# Nanobody variants against a plasmid maintenance system killer protein

The target was the bacterial plasmid maintenance system killer protein.

Target sequence: MIRDFADREAERIWSGRKSRKLPPDMQSVALRKLRLLNQARALSDLRIPPGNRLEAPKGDRSGQFSIRINDQWRICFVWTEGGPAHVEIVDYHG

Starting nanobody, numbered sequentially along the chain: QVQLQESGGGLVQAGGSLRLSCTTSGFTISGNILSWFRQAPGEEREFVGEIIGANGRTRYADSVKGRFTISRDNAKNTFYLQMNSLKTEDTAVYYCARFVGGYYPYRPEGYSPWGQGTQVTVSS

Modelled complex:
Amino acid sequence: MIRDFADREAERIWSGRKSRKLPPDMQSVALRKLRLLNQARALSDLRIPPGNRLEAPKGDRSGQFSIRINDQWRICFVWTEGGPAHVEIVDYHG
Amino acid sequence: QVQLQESGGGLVQAGGSLRLSCTTSGFTISGNILSWFRQAPGEEREFVGEIIGANGRTRYADSVKGRFTISRDNAKNTFYLQMNSLKTEDTAVYYCARFVGGYYPYRPEGYSPWGQGTQVTVSS
């Protein structure tokens, strides 16, 4: 289960509310991906479906993992013994 | 039993350095996020920084960025807070704690257990 959010917009979407700061057209997919993240019992569960594009980002977010919302947006998180933590929606350019 | 114990506090002149240690037992550092907090008299506990035990990645409060460094030694079940360029406003009781989850990150409610605290006093 998701342990916490590092991002108020991600938490708002998780709670079933709209974000005015994020594009409207990605928010339903974002919620679906957050539900997948919440259900994961192991990090490897997130490799399915393959469209998640589970990755370990480099640079400033080294030490995190991410799954894809679309070509621009990802959900980033830290995987802990208790589940995914510090969950946030991130603008990912490439 | 899950336990944390701070050590290394003391009196230091402004501009000086101290290194705090937090010895852990009953859980693995590598599977957890571990944090330092501090509390000045009459104030609430304030997030100082965290370390992701699996890979050593750190994050810091703006007030300490560039001056404080968190590291860990998994073999010794210990993580550290290196404090450099200390200021009088850094005077506080310093606590280490294990992240367990919460609605908002970096708030004391998301941490259990806590160490007993170690006093750091920075004199001018």
């Amino acid at each position: 289960m998701i342990r916490d959010f590092a991002d108020r917009e991600a938490e708002r979407i998780w709670s079933g509310r709209k974000s005015r700061k994020l594009p409207p057209d990605m928010q339903s997919v974002a919620l679906r991906k957050l539900r997948l993240l919440n259900q994961a019992r192991a990090l490897s569960d997130l490799r399915i479906p393959p469209g998640n594009r589970l990755e370990a980002p480099k640079g400033d977010r080294s030490g995190q993992f991410s799954i894809r919302i679309n070509d621009q947006w990802r959900i980033c998180f830290v995987w802990t013994e208790g589940g995914p933590a510090h969950v946030e929606i991130v603008d990912y350019h490439g | 039993q899950v336990q944390l114990q701070e050590s290394g506090g003391g009196l230091v002149q402004a501009g000086g350095s101290l290194r705090l240690s937090c010895t852990t037992s009953g859980f693995t550092i590598s599977g957890n996020i571990l944090s330092w907090f501090r509390q000045a008299p009459g104030e609430e506990r304030e997030f100082v920084g965290e370390i992701i035990g699996a890979n050593g990645r750190t994050r810091y409060a703006d007030s300490v960025k560039g001056r404080f460094t968190i590291s860990r030694d998994n073999a010794k079940n210990t993580f550290y807070l290196q404090m450099n360029s200390l200021k009088t406003e850094d005077t506080a009781v310093y606590y280490c704690a294990r992240f367990v989850g919460g609605y908002y990150p970096y708030r004391p409610e998301g941490y259990s257990p806590w160490g007993q605290g170690t006093q750091v006093t920075v004199s001018s």

All structures were computer models, and the effects on binding were predicted from their interfaces, not measured.

## Positions across the CDR loops

The first variant combined E50R and N55L in CDR2 of the starting nanobody, which served as the initial template (the best design so far). That template had no reliable placement on the target, so neither Glu50 nor Asn55 had assignable contacts. The pair was predicted to weaken binding and was dropped. The variant could not be placed reliably either, and the effects of the charge reversal and the added hydrophobic side chain could not be separated.

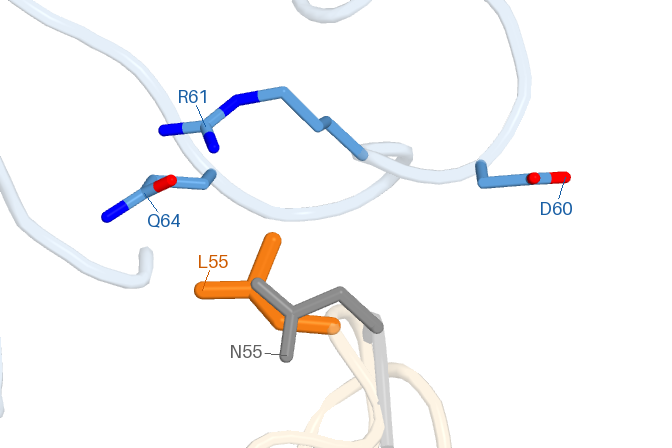
N55L with the old binder laid onto the new pose, showing the old side chain in gray, the new one in orange and target Asp60, Arg61 and Gln64 in blue. Only one of the repeated predictions is pictured each time, with dashes for its possible hydrogen bonds; the description keeps to bonds found in a majority of the models.

G101D put an acidic side chain on CDR3 Gly101, whose partners were unknown. Predicted affinity decreased. No dependable pose emerged to show whether the added charge or the loss of glycine's flexibility was responsible.

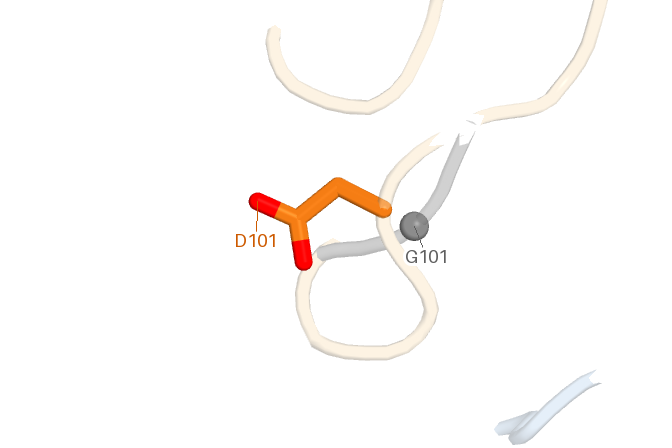
G101D with the old binder laid onto the new pose and no target residue near enough to be drawn.

In CDR1, G31N replaced another glycine without defined contacts. The variant ranked worse than the template. Asparagine can donate and accept hydrogen bonds, but the complex remained too uncertain to identify a partner or explain the result.

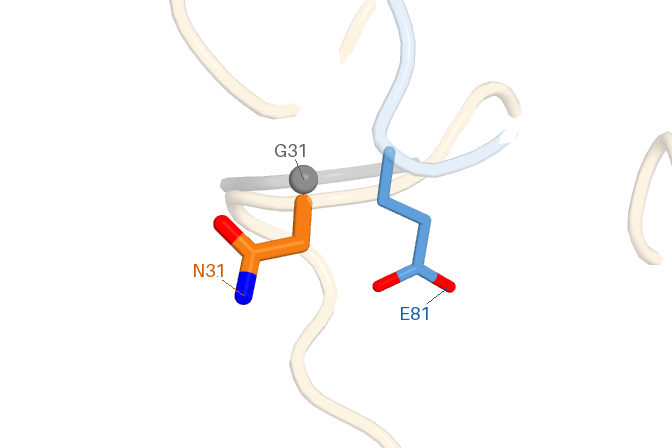
G31N beside target Glu81.

N32K exchanged the neighbouring Asn32, also without an established partner, for a longer, positively charged residue. Predicted binding was reduced. The binder's position stayed unresolved, leaving no structural explanation.

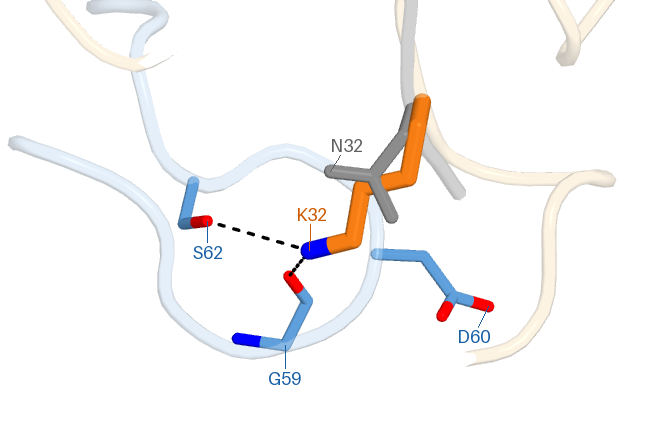
N32K near target Gly59, Asp60 and Ser62, with the old binder laid onto the new pose.

E50N and G101E together moved a negative charge from CDR2 to CDR3, at positions whose contacts were undetermined. The combination was predicted to weaken binding and gave no trustworthy pose. Both acidic replacements of Gly101 had thus appeared in poorer variants, although here the loss of Glu50 could equally have been the cause.

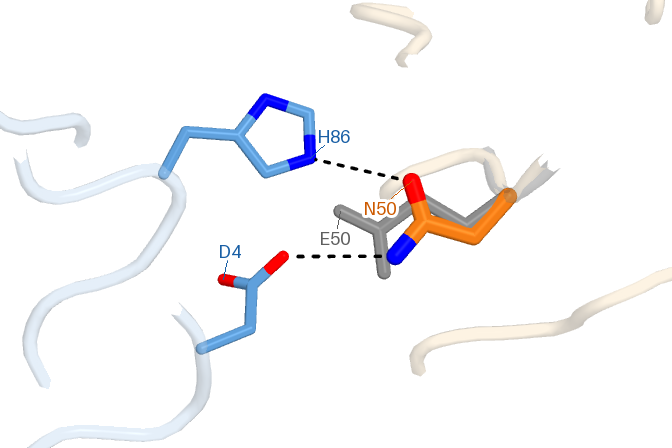
E50N near target Asp4 and His86, with the old binder laid onto the new pose.

R57N removed a positive charge from CDR2, while P105Y replaced a CDR3 proline with an aromatic residue; neither original residue could be located against the target. Predicted affinity decreased. With the variant's placement also uncertain, neither mutation could be singled out.

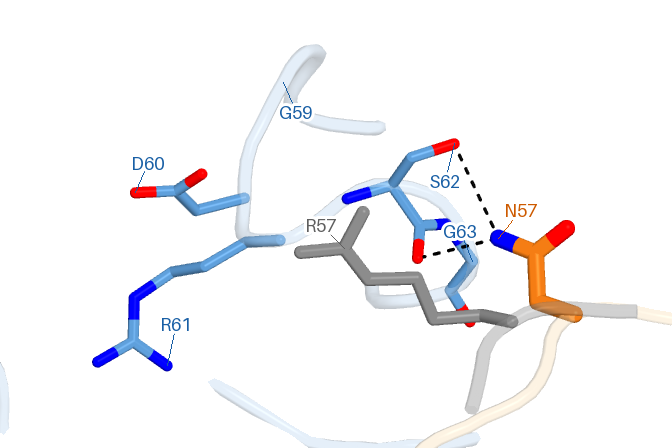
R57N beside the target loop from Gly59 to Gly63.

## CDR3 residues 103 to 107

Y103F removed the hydroxyl from binder Tyr103, which had no defined contacts in the template, still the starting nanobody. Predicted binding was essentially unchanged, and the mutation was not kept. The pose remained unsettled, suggesting that the hydroxyl alone was neither much of an asset nor the main obstacle.

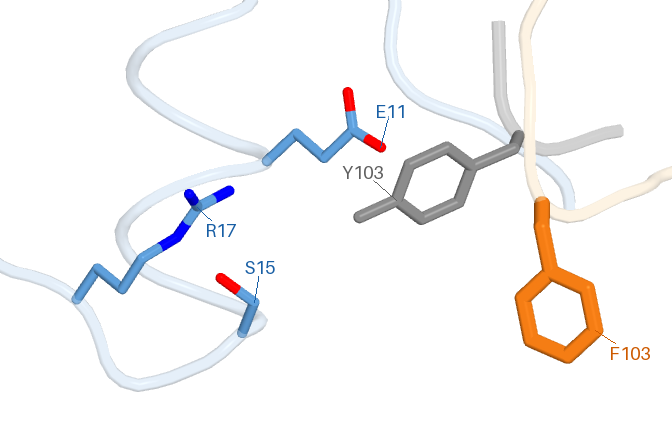
Y103F with target Glu11, Ser15 and Arg17.

Y103G removed that side chain entirely and was paired with P105M; neither Tyr103 nor Pro105 had assignable partners. This variant ranked better and became the template. The binder now took a definite position, with the backbones of Gly103 and Met105 hydrogen bonded to the backbone of target Phe5, and Met105 resting against target Ala6 and His86.

Glycine may have let the loop approach more closely, while methionine supplied the backbone NH that proline lacks. The comparison did not separate these effects. Nor did removing the proline guarantee a gain, since the earlier variant containing P105Y had ranked worse.

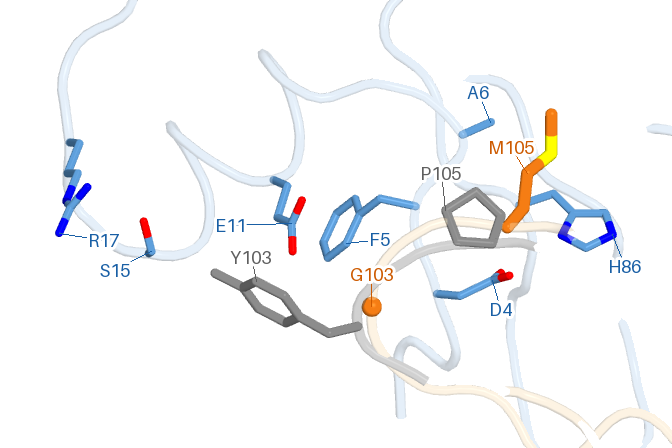
Y103G and P105M with surrounding target residues, including Phe5, Ala6, Glu11 and His86.

Y106Q replaced binder Tyr106, which lay against target His86, with a flexible polar residue. Predicted binding was reduced. The binder could no longer be placed with confidence, which suggested that the broad aromatic surface had helped seat CDR3 on the histidine.

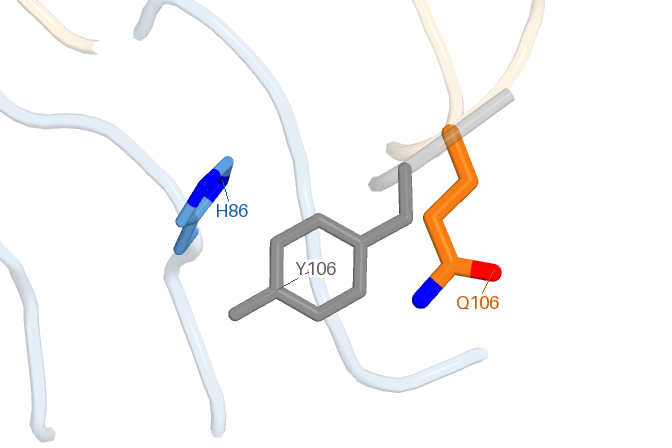
Y106Q next to target His86.

R107S removed the positive charge of binder Arg107, which sat close to the similarly charged target Arg8. Predicted affinity decreased. Ser107 made no lasting contact. Binder Asn32 gained hydrogen bonding and packing with target Glu81, and binder Ile33 met target Val78. However, binder Gly103 and Tyr104 lost their hydrogen bonds to the backbones of target Phe5 and Ala6, and binder Arg57 left target Gly63. Any relief of charge repulsion was probably outweighed by the looser CDR3 pairing.

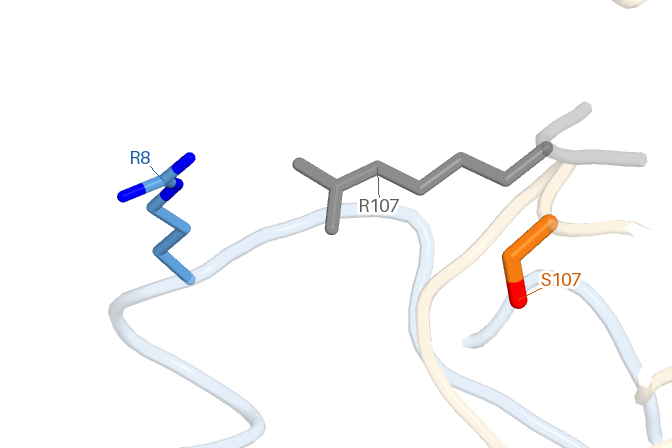
R107S opposite target Arg8.

## Side chains facing the target's N-terminal loop and C-terminal half

G31H added an imidazole ring at binder Gly31, which only grazed target Glu81. The variant ranked about level with the template and was not adopted. His31 lay against target Glu81 and hydrogen bonded to it, but binder Arg57 lost contact with target Gly63, and binder Tyr104 lost its hydrogen bond to target Ala6. The local gain and the losses elsewhere may have cancelled.

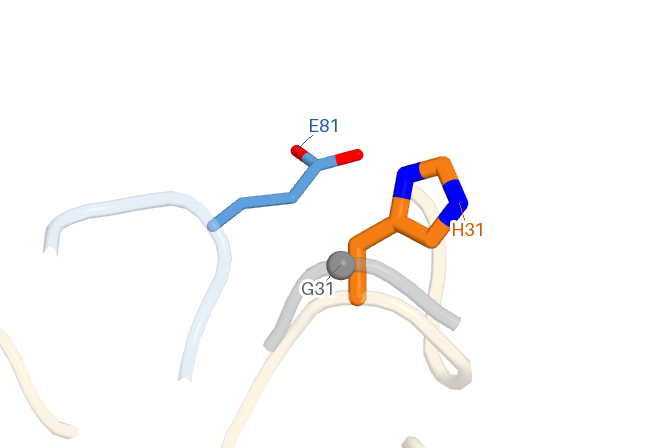
G31H beside target Glu81.

F99Y added a hydroxyl to CDR3 Phe99, which was nestled among target Arg3, Asp4, Ala85 and His86. The mutation was predicted to weaken binding. No reliable pose remained, possibly because this site lacked room for a longer side chain or could not satisfy a buried polar group.

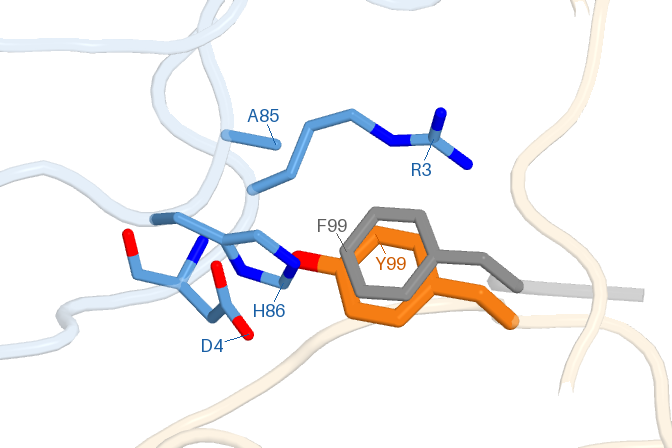
F99Y among target Arg3, Asp4, Ala85 and His86.

I52M and Y104V were tested together. Binder Ile52 had touched target Val78, while binder Tyr104 lay along target Ala6, Asp7 and Arg8 and hydrogen bonded to the backbone of that alanine. Predicted binding was reduced, and the binder's placement became uncertain. Valine was probably too short to cover the surface that tyrosine had, but a cost from the more flexible methionine could not be excluded.

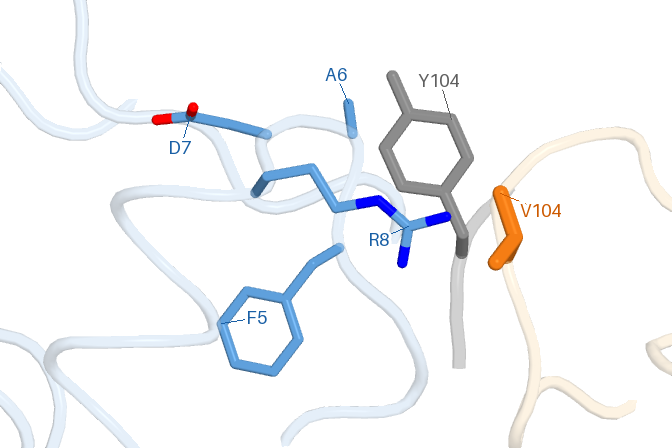
Y104V near target Phe5, Ala6, Asp7 and Arg8, with the variant laid onto the earlier design's pose.

N55Y enlarged CDR2 Asn55, which made only marginal contact with target Gly63. Predicted affinity stayed about the same, so asparagine was retained. Tyr55 reached target Phe65, but this aromatic contact apparently offered little net benefit.

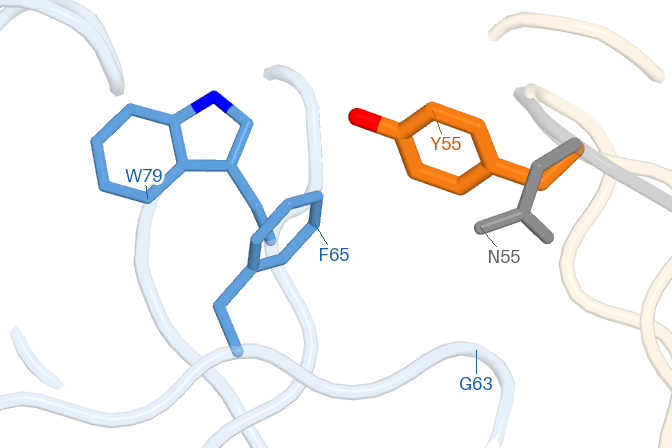
N55Y with target Gly63, Phe65 and Trp79.

## CDR3 beside target Arg3 and Asp4

G102K placed a long basic side chain on binder Gly102, whose backbone hydrogen bonded to that of target Arg3. Predicted binding was improved, and the mutation joined Y103G and P105M in the template. Lys102 kept the same backbone bond, while binder Arg57 lost its packing against target Gly63 and binder Tyr104 its hydrogen bond to target Ala6. These contacts did not explain the gain. Replacing glycine might have stiffened the loop, or the charge might have suited nearby target Asp4, although no salt bridge was seen.

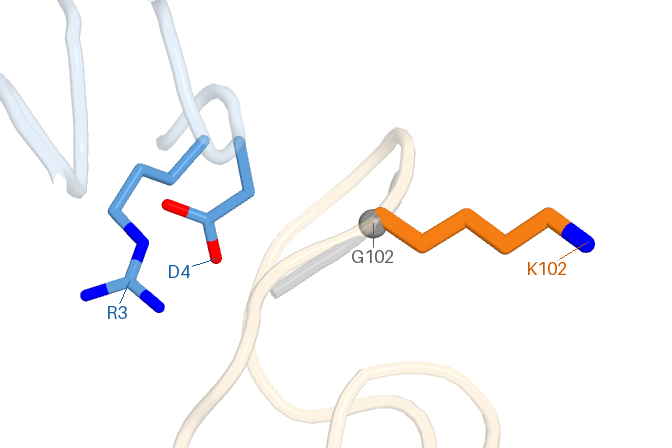
G102K beside target Arg3 and Asp4.

F99L substituted a smaller aliphatic residue for binder Phe99, which still contacted target Arg3, Asp4, Ala85 and His86. Predicted affinity increased greatly, and this variant became the template. Leu99 touched only target Asp4, but new interactions appeared in every CDR. Binder Asn32 hydrogen bonded to target Glu81, binder Glu50 settled against target His86, and the backbone of binder Tyr104 hydrogen bonded to target Glu11.

Together with the F99Y result, this suggested that an aromatic ring was too bulky here. Leucine probably kept the position hydrophobic while letting the surrounding loops fit the target more closely.

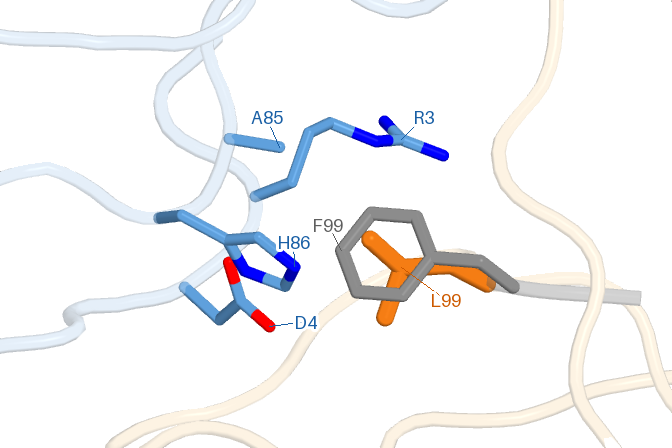
F99L among target Arg3, Asp4, Ala85 and His86.

## CDR1 and the patch around target His86

F27P introduced proline at CDR1 Phe27, which had no persistent contact with the target. The variant ranked far worse and lacked a dependable pose. Phenylalanine at this position often supports the fold of CDR1, so removing the ring and constraining the backbone may have displaced the loop's contacting residues.

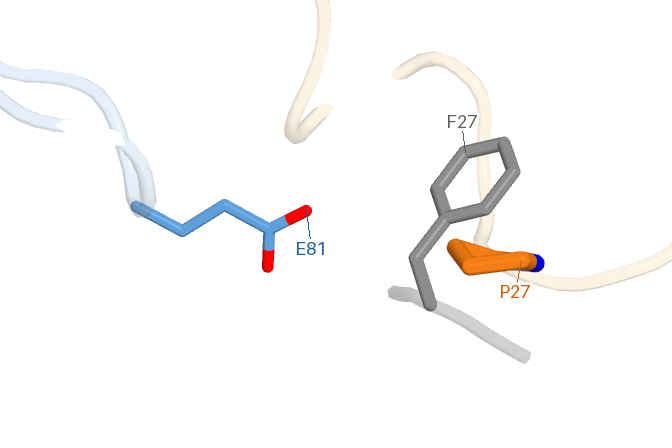
F27P with target Glu81.

M105P restored the original proline in place of binder Met105, which paired with the backbone of target Phe5 and lay against target Phe5, Ala6 and His86. The reversion was predicted to weaken binding substantially. Pro105 still touched target Phe5 and Ala6 but lost the backbone hydrogen bond and the histidine contact. Binder Tyr104 traded packing on target Ala6 for Glu11. In CDR2, Asn55 switched its hydrogen bond from the backbone of target Gly63 to that of Ser62, which binder Arg57 no longer held.

This single mutation showed that position 105 mattered in its own right in the models. The likely reason was that proline could neither donate a backbone hydrogen bond nor reach as far as methionine.

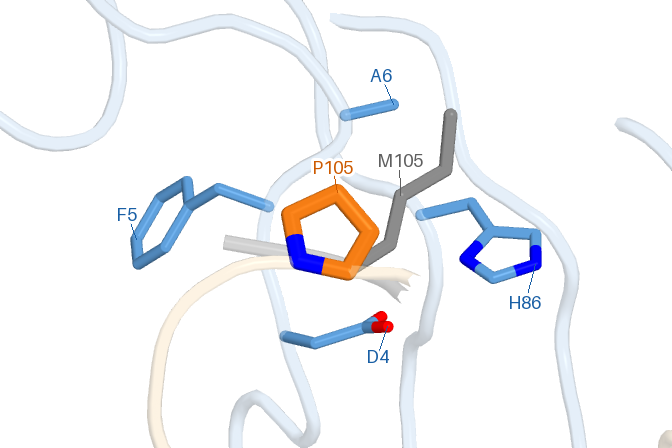
M105P with target Asp4, Phe5, Ala6 and His86.

I33L moved the branch point of CDR1 Ile33, which rested on target Val78, Thr80 and His86. Predicted binding was about the same, and the template was kept. Leu33 covered the same residues, although binder Glu50 no longer packed against target His86 and binder Asn55 lost its hydrogen bond to target Gly63. The patch appeared to accept either aliphatic shape.

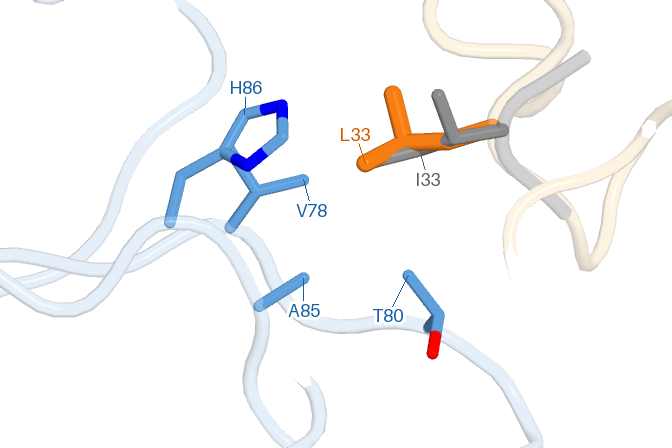
I33L against target Val78, Thr80, Ala85 and His86.

## The interface as a whole

The best design carried F99L, G102K, Y103G and P105M, all in CDR3. It ranked far better than the starting nanobody, and its interface was predicted with moderate confidence.

Final sequence: QVQLQESGGGLVQAGGSLRLSCTTSGFTISGNILSWFRQAPGEEREFVGEIIGANGRTRYADSVKGRFTISRDNAKNTFYLQMNSLKTEDTAVYYCARLVGKGYMYRPEGYSPWGQGTQVTVSS

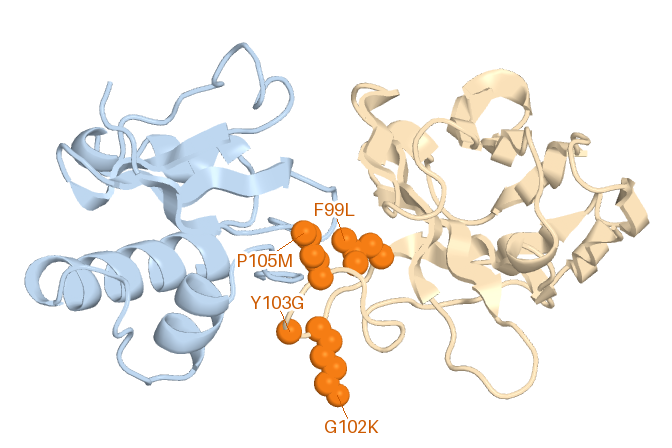
The final complex, with the target in pale blue, the binder in pale orange and the side chains that differ from the start as orange spheres.

The predictions favored a CDR3 that paired its backbone with the target's N-terminal loop, with binder Val100 and Lys102 bonding to target Arg3, and binder Gly103 and Met105 to target Phe5. The preferred side chains were a modestly sized aliphatic one at 99, lysine over glycine at 102, and a flexible hydrophobic one at 105. Glycine at 103 belonged to this arrangement but was never tested alone. The models also supported keeping aromatic residues at 106, against target His86, and less certainly at 104, along target Ala6 to Arg8.

Around this core, the favored design placed aliphatic binder residues 33 and 52 on target Val78. Polar contacts completed it: binder Gly31 and Asn32 with target Glu81, binder Glu50 with target His86, and binder Asn55 and Arg57 with the backbones of target Gly63 and Ser62. Adding rings at 31 or 55 brought new contacts but no predicted benefit.

The predictions argued against proline at binder positions 27 and 105, an aromatic ring at 99 and, more tentatively, an acidic residue at 101. They also favored keeping binder Arg107 over serine, despite the like charge of target Arg8 nearby.